# A nanobody at the surface of YigI

How do you grip a surface that offers alanines and valines, a couple of phenylalanines and a stretch of polar backbone? Nonpolar side chains ask for a close fit, while backbone groups need hydrogen-bond partners to replace the water they lose. That is the problem at this site on YigI, a medium/long-chain acyl-CoA thioesterase from Actinomycetes.

Here is the target: MFTIEEGRAVLQAQPFSRLLGTELTEVDADERAVTLQLDLRDELRQQHGFLHGGVIAYLADNALTFAGGLVLGPSVLTGSVNLDYLRPVSAGPVRARATVVEVAGRTAICAVQVSSADDVCAVAQGRVRLVG

And here is the starting nanobody: DVQLVESGGGLVQAGGSLGLSCAASGTLSSINTMGWYRQAPGKQREMVATSDSRGTTNYADSAKGRFTISRDNAKNTVYLQMNSLKPEDTAVYYCNYIDLRGTPLGYVYWGQGTQVTVSS

The two are predicted to dock like this:
């Protein structure tokens, strides 16, 4: 397992996460959950002013990888992400809470809810696998 | 395993300067991030500056313009030059090493910390 301090150090080592301003706000070992958060900036908006769907996808992808890493350890890769966009996001902060659904051998299946102002704006499920 | 040895902490008056260094040894990765974090009493540990093996540096807003991170890849050593120190910079400063080889997460290592105290 990793601590929130270790997770924050990992996040700071990711250039794309630094670019986006992503923060790790929760590591809950008992619930096997992590939460990533970011604020909106003009650079993250699409041409109609909503948060770009690619940023939502990044946030879900990274959150599920952290959740898988919480239960499998840091030597993991994301194997798949399936994301459903439910509503547009116009204001931050945006939170992605990933939880571990099940562990089978070297694989963790994780679910993510992406929300803004407590409204769920996207959901995802992904597979994280141990390598090495 | 990675071992980190910090040095250079101490007591300094406000407006002064201090240099920190951290040498990494053990099973090192060619793809890594080294950096400095600090923790004041009652506060969470926060990033001060990082330098990755590709040469990219990153600074906390509180450090920009006053602190400079540099590294010597041949010695696996990272340095933090701290200028124009303020009492708010008082903290335990921790060296950080992240082995990034092969995964999007990484193995995280911390030094024991070195105390920096800035008196007014």
């Amino acid at each position: 397992m990793f601590t929130i301090e270790e997770g924050r150090a990992v996040l700071q080592a990711q250039p794309f996460s630094r670019l986006l301003g992503t923060e790790l706000t929760e590591v809950d070992a008992d619930e096997r959950a992590v939460t990533l958060q970011l604020d909106l900036r003009d650079e993250l908006r699409q041409q109609h002013g909503f948060l770009h769907g690619g940023v939502i996808a990044y946030l879900a992808d990274n959150a599920l990888t952290f959740a898988g890493g919480l239960v499998l350890g840091p030597s993991v890769l994301t194997g798949s992400v399936n994301l459903d966009y439910l509503r547009p996001v116009s204001a931050g902060p945006v939170r992605a809470r990933a939880t571990v659904v099940e562990v089978a051998g070297r694989t963790a299946i994780c679910a993510v809810q992406v929300s803004s102002a407590d409204d769920v704006c996207a959901v995802a499920q992904g597979r994280v696998r141990l390598v090495g | 395993d990675v071992q980190l040895v910090e040095s250079g902490g101490g007591l300094v008056q406000a407006g002064g300067s201090l240099g920190l260094s951290c040498a990494a040894s053990g099973t090192l990765s060619s793809i890594n991030t080294m950096g400095w974090y600090r923790q004041a009493p009652g506060k969470q540990r926060e990033m001060v500056a990082t330098s990755d093996s590709r040469g990219t540096t990153n600074y906390a807003d509180s450090a920009k313009g006053r602190f400079t991170i540099s590294r010597d890849n041949a010695k696996n050593t990272v340095y933090l030059q701290m200028n124009s120190l303020k009492p708010e910079d008082t903290a335990v400063y921790y060296c950080n090493y992240i082995d990034l080889r092969g995964t999007p997460l990484g193995y995280v290592y911390w030094g024991q910390g070195t105390q920096v105290t800035v008196s007014s």

Every structure and outcome that follows is computed, and none has been tested experimentally. Residues are numbered sequentially along each chain, without an antibody numbering scheme. A script chooses the substitutions, always in the binder, and applies them to the current lead, the best design so far.

At the outset, the binder's framework and three loops, CDR1 to CDR3, meet a helical face that includes target A9, Q12, A13 and R18. CDR3 also follows target P74 to L77, where a loop becomes a strand.

## CDR3 along the target's strand

We begin with R54D and Y107R. Binder R54 only grazes target P15, while Y107 rests on target P74 and hydrogen-bonds to S75. Here's the takeaway: predicted binding deteriorates sharply. No reliable pose emerges, so contacts cannot tell us which substitution matters. We keep the starting design.

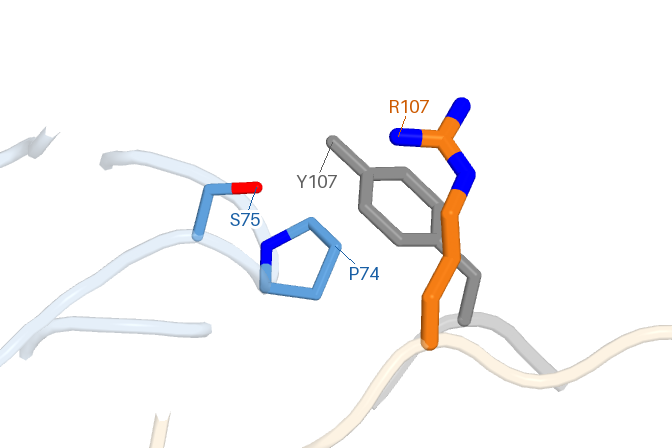
Y107R beside target P74 and S75, with the old side chain gray, the new one orange and target residues blue. Here and below, any dashes link polar atoms that lie close in one sampled model; the text counts only contacts that most of the models share.

Next come N58H, G102S, P104L and L105D. Binder N58 meets target Q12 and R18, G102 brushes target L77, and P104 contacts target Q14 and L77. L105 sits among target V10, T65, F66, P74 and V76. This variant's predicted binding falls far below the current lead's, and its placement is uncertain. Putting a carboxylate in that largely nonpolar pocket is one plausible cost.

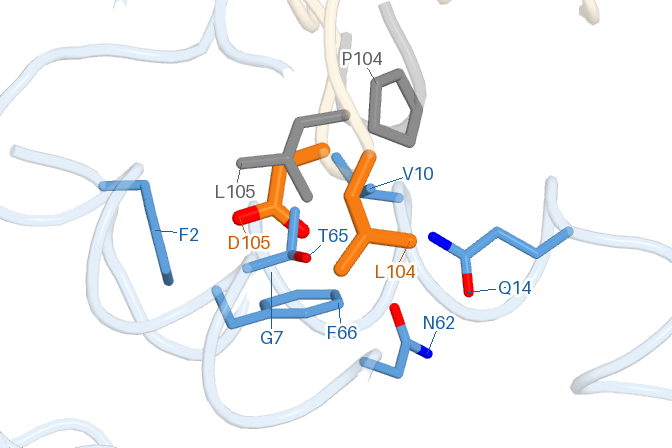
L105D and P104L laid onto the earlier pose, near target V10, Q14 and F66.

Now take R54I, N96W, P104H and G106W. P104 lies against target L77, and the others make only glancing contacts: R54 with target P15, N96 with target A9, and G106 with target V10 and P74. On a quick pass, the set seems to hurt modelled binding badly. There is no dependable pose, perhaps because two tryptophans need more room than exists.

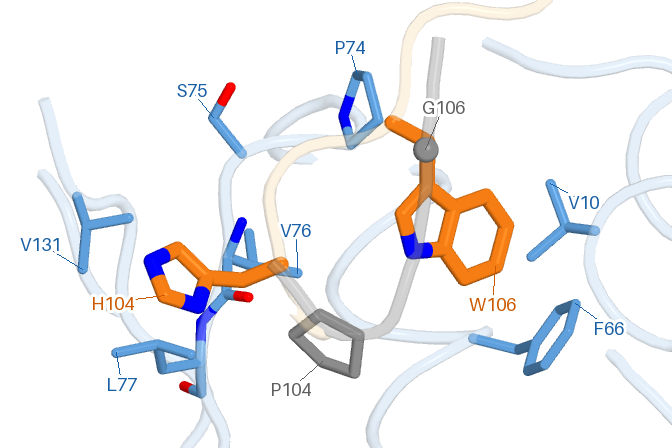
P104H and G106W laid onto the earlier pose, near target V10, P74 and L77.

Consider M34R, G102R, P104D and L105F. M34 has no steady target contact, G102 skims target L77, the P104 backbone hydrogen-bonds to target Q14, and L105 occupies the pocket. The takeaway is that predicted binding improves, and all four substitutions pass into the current lead.

F105 now nestles against target F2, V10, F66 and P74. D104 rests on target L77, pairs backbone to backbone with V76 and hydrogen-bonds to the backbone of T78. Binder G106 gains a backbone bond to target P74, although N58 and Y107 lose their hydrogen bonds. R34 and R102 make little or no contact. A better-filled pocket and backbone pairing probably explain the gain, but we cannot credit any one substitution.

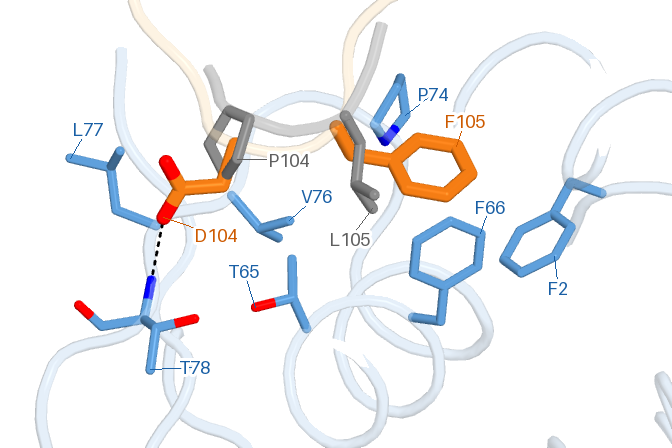
L105F and P104D with target F2, F66, P74, V76 and T78.

From there we try N96I, F105L, G106L and Y107F. N96 grazes target A9, F105 fills the pocket, G106 bonds to target P74, and Y107 leans on target P74 and S75. The variant is predicted to underperform the current lead by a wide margin, with no settled pose. Leucine occupies this pocket in the starting design, so I suspect the accompanying changes, especially the loss of glycine.

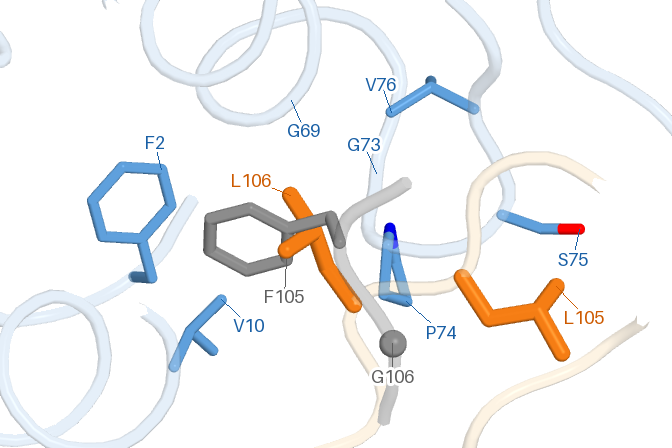
F105L and G106L laid onto the earlier pose, near target F2, V10 and P74.

## CDR1 and CDR2 on the helical face

The next design pairs T33V with N58I. Binder T33 touches target A13, and N58 lies against target R18. At a glance, the pair seems very damaging to predicted binding. Both substitutions remove polar groups, but without a trustworthy pose the cause stays open.

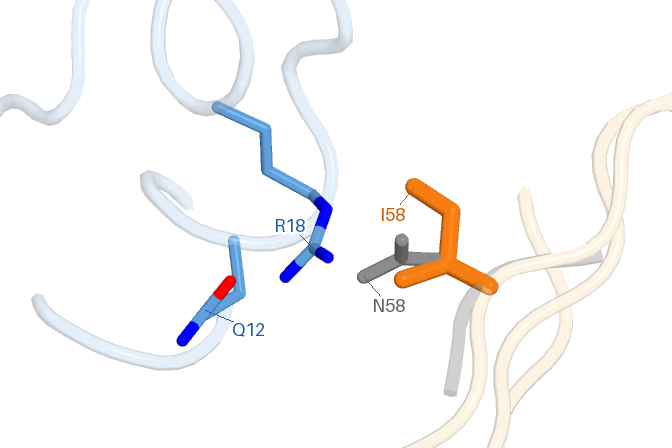
N58I beside target Q12 and R18.

What about T33P with R102H? T33 sits on target A13, while R102 just reaches target L77. The upshot is that computed binding deteriorates steeply, and the binder has no clear placement. Proline restricts the backbone and removes an amide hydrogen, so it may distort CDR1, though the histidine could also contribute.

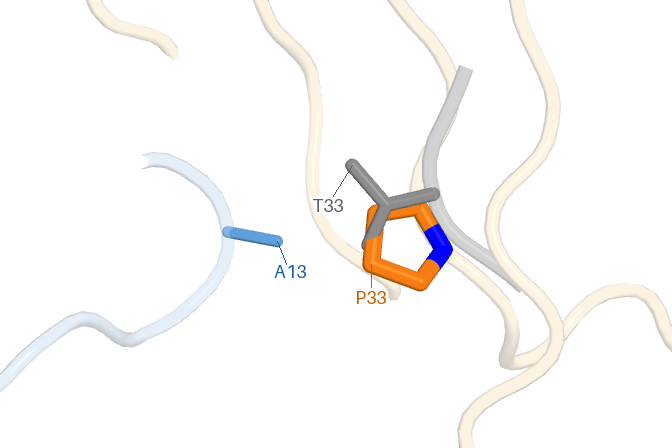
T33P beside target A13.

## The pocket and the neighboring backbone

Now we make F105G and G106D, replacing the ring that touches target F2, V10, F66 and P74 and the glycine that bonds to P74. Modelled binding trails the current lead's by a long way, and no convincing pose appears. Glycine would presumably leave the pocket empty, while aspartate brings a charge to its rim.

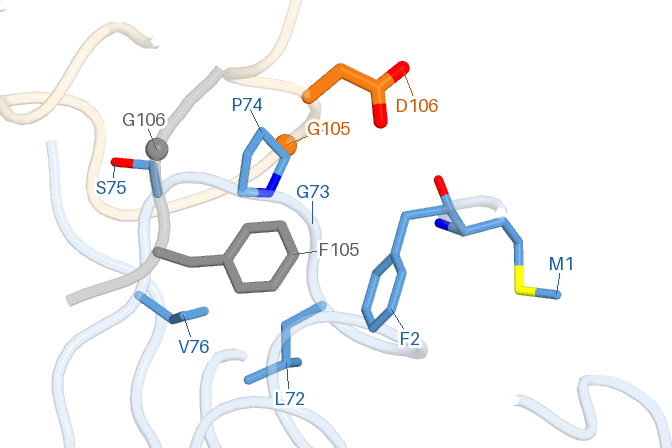
F105G and G106D laid onto the earlier pose, near target F2, P74 and V76.

The same pocket ring and backbone-bonded glycine change in F105L and G106R. A quick reading is that these seem to hurt predicted binding severely. The pose is unresolved, but a smaller pocket residue and a long, charged neighbor may together spoil the loop's fit.

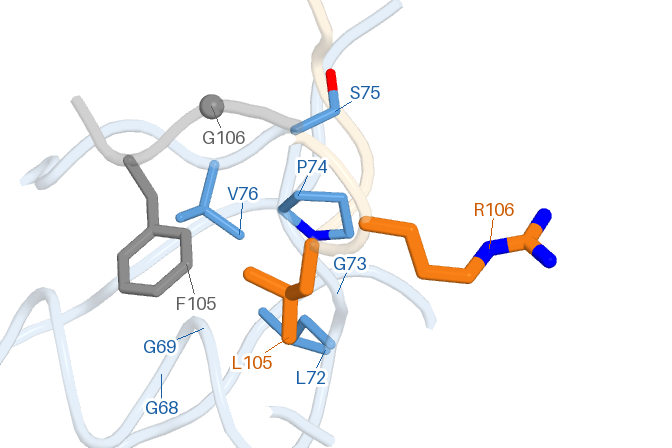
F105L and G106R laid onto the earlier pose, near target G69, L72 and P74.

Moving outward, we have D104H and Y107E. D104 runs along target V76, L77 and T78, and Y107 covers target P74 and S75. Here's the takeaway for this pair: expected binding deteriorates greatly. Yet H104 keeps the hydrogen bonds to the strand and adds packing against target T78, while E107 retains target P74 and loses S75. Those modest changes do not explain so large a drop.

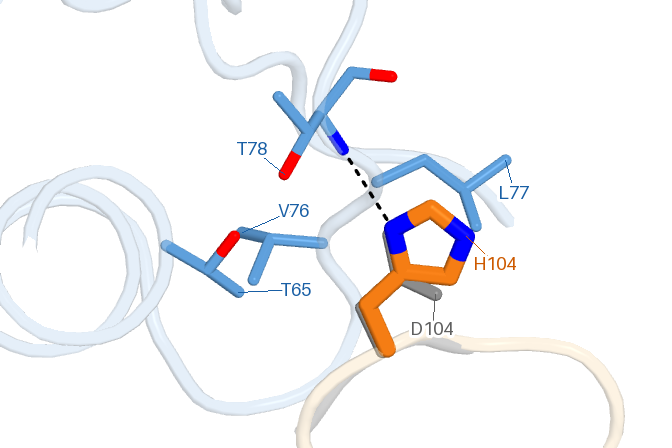
D104H beside target V76, L77 and T78.

Y107E appears again, now with I98V. Binder I98 touches target A9 and V10, and Y107 still lies on target P74 and S75. This variant's predicted binding outperforms the current lead's, so we carry both substitutions forward.

V98 contacts target A9 and A13, and E107 keeps target P74. The shorter valine may sit more comfortably against the helix. Since Y107E occurs in both this design and the previous one, the contrast points to a cost from D104H, a benefit from I98V, or both.

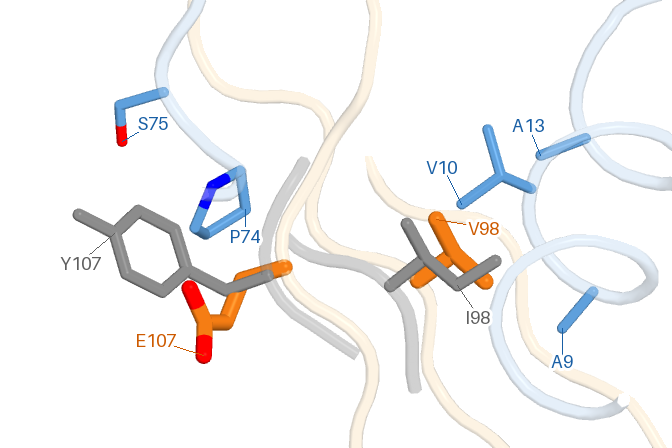
I98V and Y107E with target A9, V10, A13, P74 and S75.

## The edge of the interface

Next are R54D and R101F, which replace two arginines that have no steady contact with the target. In brief, the pair seems to help modelled binding, and this design becomes the current lead.

Neither new residue makes a steady contact either. Elsewhere, binder T50 now meets target Q12, R102 reaches target V131, and T103 hydrogen-bonds to the backbone of target P74. The effect may be indirect, through loop shape or reduced positive charge. R54D is evidently acceptable here, which casts some suspicion on Y107R in our first design.

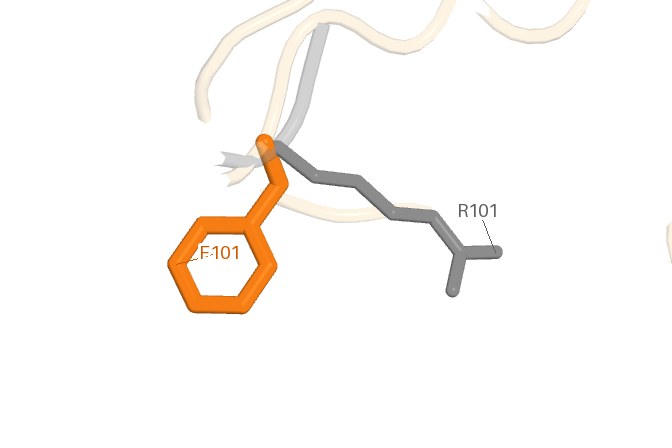
R101F, with no target residue close enough to be drawn.

## Across the helical face and the pocket

Take L100F with G106N. L100 rests on target A13, and G106 pairs with the backbone of target P74. The message is that predicted binding deteriorates markedly, leaving no reliable pose. Both side chains grow, so crowding is plausible. Every design so far that replaces G106 fares poorly, although none changes it alone.

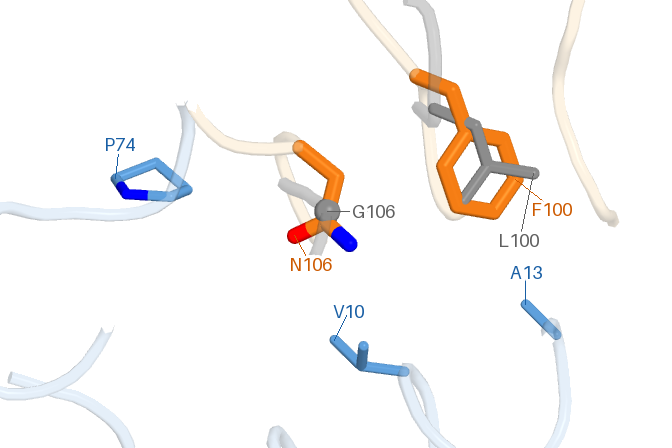
L100F and G106N laid onto the earlier pose, near target V10, A13 and P74.

V98F and F105V swap two side chains, the valine on target A9 and A13 and the phenylalanine in the pocket. In the prediction, this variant greatly underperforms the current lead and cannot be placed with confidence. The composition is unchanged, but the swap probably crowds the helix and underfills the pocket.

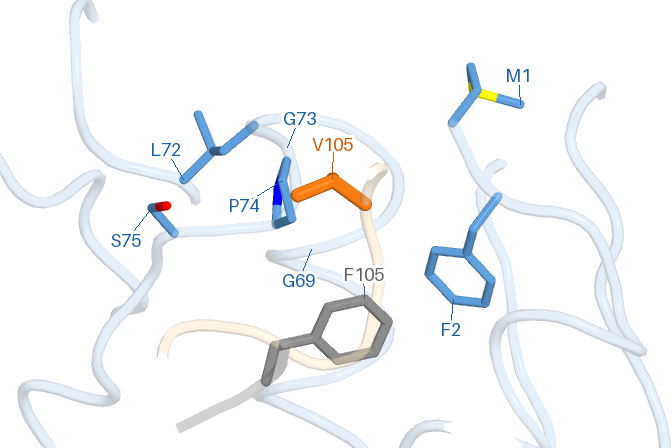
F105V laid onto the earlier pose, near target F2, G69 and P74.

Now come T50G, D52E, V98T and D104G. T50 touches target Q12, D52 forms a salt bridge with target R18, V98 sits on the target's alanines, and D104 bonds to its strand. On a quick pass, these seem to hurt computed binding heavily. No clear pose remains. Two new glycines may cost both packing and rigidity, but we cannot separate the four effects.

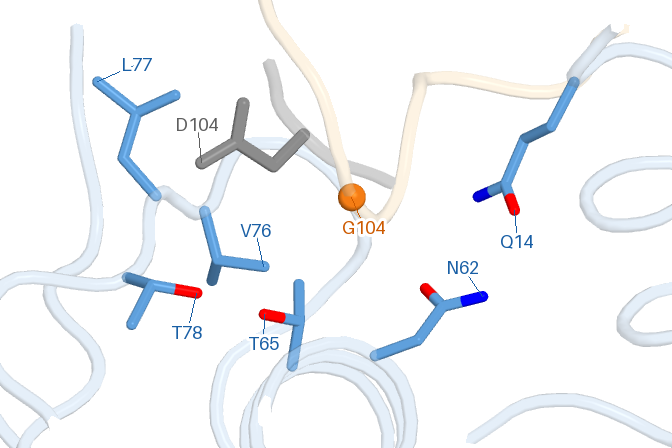
D104G beside target Q14, V76, L77 and T78.

Another design combines T33K, T50S, R102D and F105W. The old residues touch target A13, Q12, V131 and the pocket, respectively. The takeaway is a large deterioration in predicted binding, with the pose in doubt. Tryptophan may be too big for the pocket, and lysine may suit the alanine surface poorly.

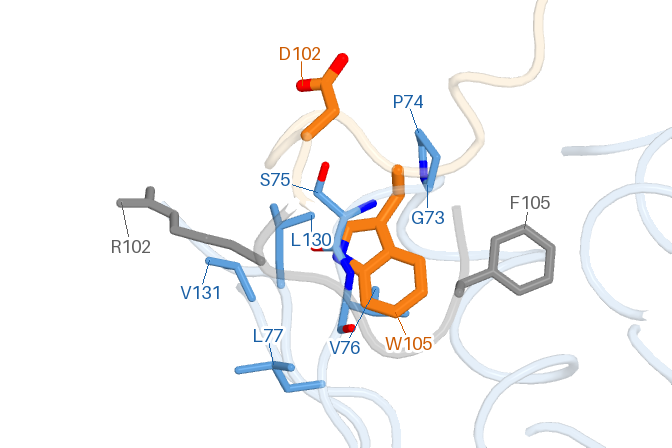
F105W and R102D laid onto the earlier pose, near target P74, L77 and V131.

Then we have D52S and L100E. D52 pairs with the charge of target R18, and L100 lies on target A13. This variant's expected binding falls far short of the current lead's.

Here we can inspect the contacts. S52 hardly reaches target R18, so the salt bridge is gone, and E100 holds a charged side chain against target A13. Binder T50 and R102 also lose their contacts. The likely lesson is that charge belongs opposite a partner, though either substitution could dominate.

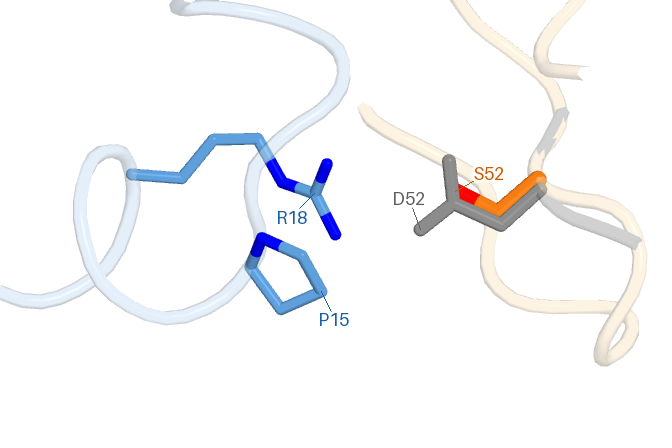
D52S beside target P15 and R18.

Now consider N58L, V98L, D104F and F105H. N58 meets target R18, V98 touches target A9 and A13, D104 follows the strand, and F105 occupies the pocket. In short, the set seems to hurt predicted binding badly, and it gives no dependable pose. Histidine may be too polar for the pocket, and phenylalanine offers the strand no side-chain hydrogen bond.

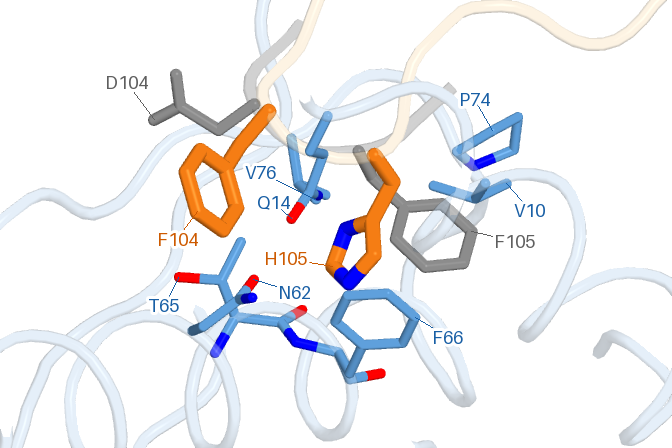
F105H and D104F with target V10, F66, P74 and V76.

## What this surface asks of a binder

The best design overall carries M34R, R54D, I98V, R101F, G102R, P104D, L105F and Y107E. It is predicted to bind far better than the start, and its interface is modelled with confidence.

Here is its sequence: DVQLVESGGGLVQAGGSLGLSCAASGTLSSINTRGWYRQAPGKQREMVATSDSDGTTNYADSAKGRFTISRDNAKNTVYLQMNSLKPEDTAVYYCNYVDLFRTDFGEVYWGQGTQVTVSS

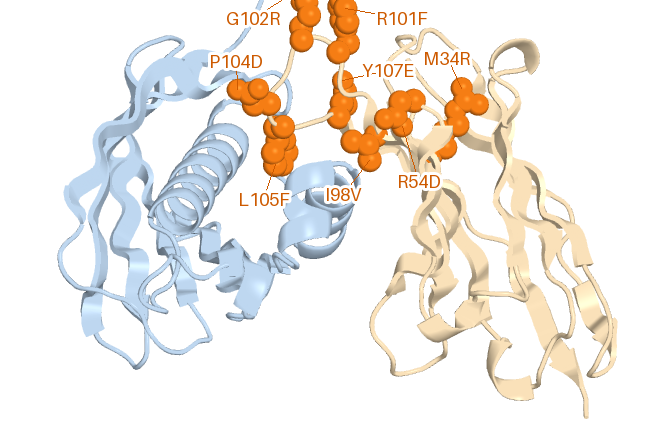
The whole final complex, with the target pale blue, the binder pale orange and side chains that differ from the start as orange spheres.

Because substitutions always come in groups, preferences at single positions remain inferences. In CDR3, the predictions favor phenylalanine at 105, in the pocket formed by target F2, V10, F66 and P74. On either side they favor aspartate at 104 and glycine at 106, which join T103 in hydrogen-bonding to the target backbone between P74 and T78.

On the helical face, they favor modest side chains, binder T33, V98 and L100, against the target's alanines, supported by framework Y37 and W110. Binder T50 meets target Q12, while D52 supplies a negative charge for target R18, with N58 alongside.

They disfavor designs that put a small, polar or oversized residue in the pocket, give position 106 a side chain, press bulk or charge against the alanines, or give up the salt bridge. The preferred binder has an aromatic ring in the pocket, a loop that follows the target's backbone, and a compact surface against the helix.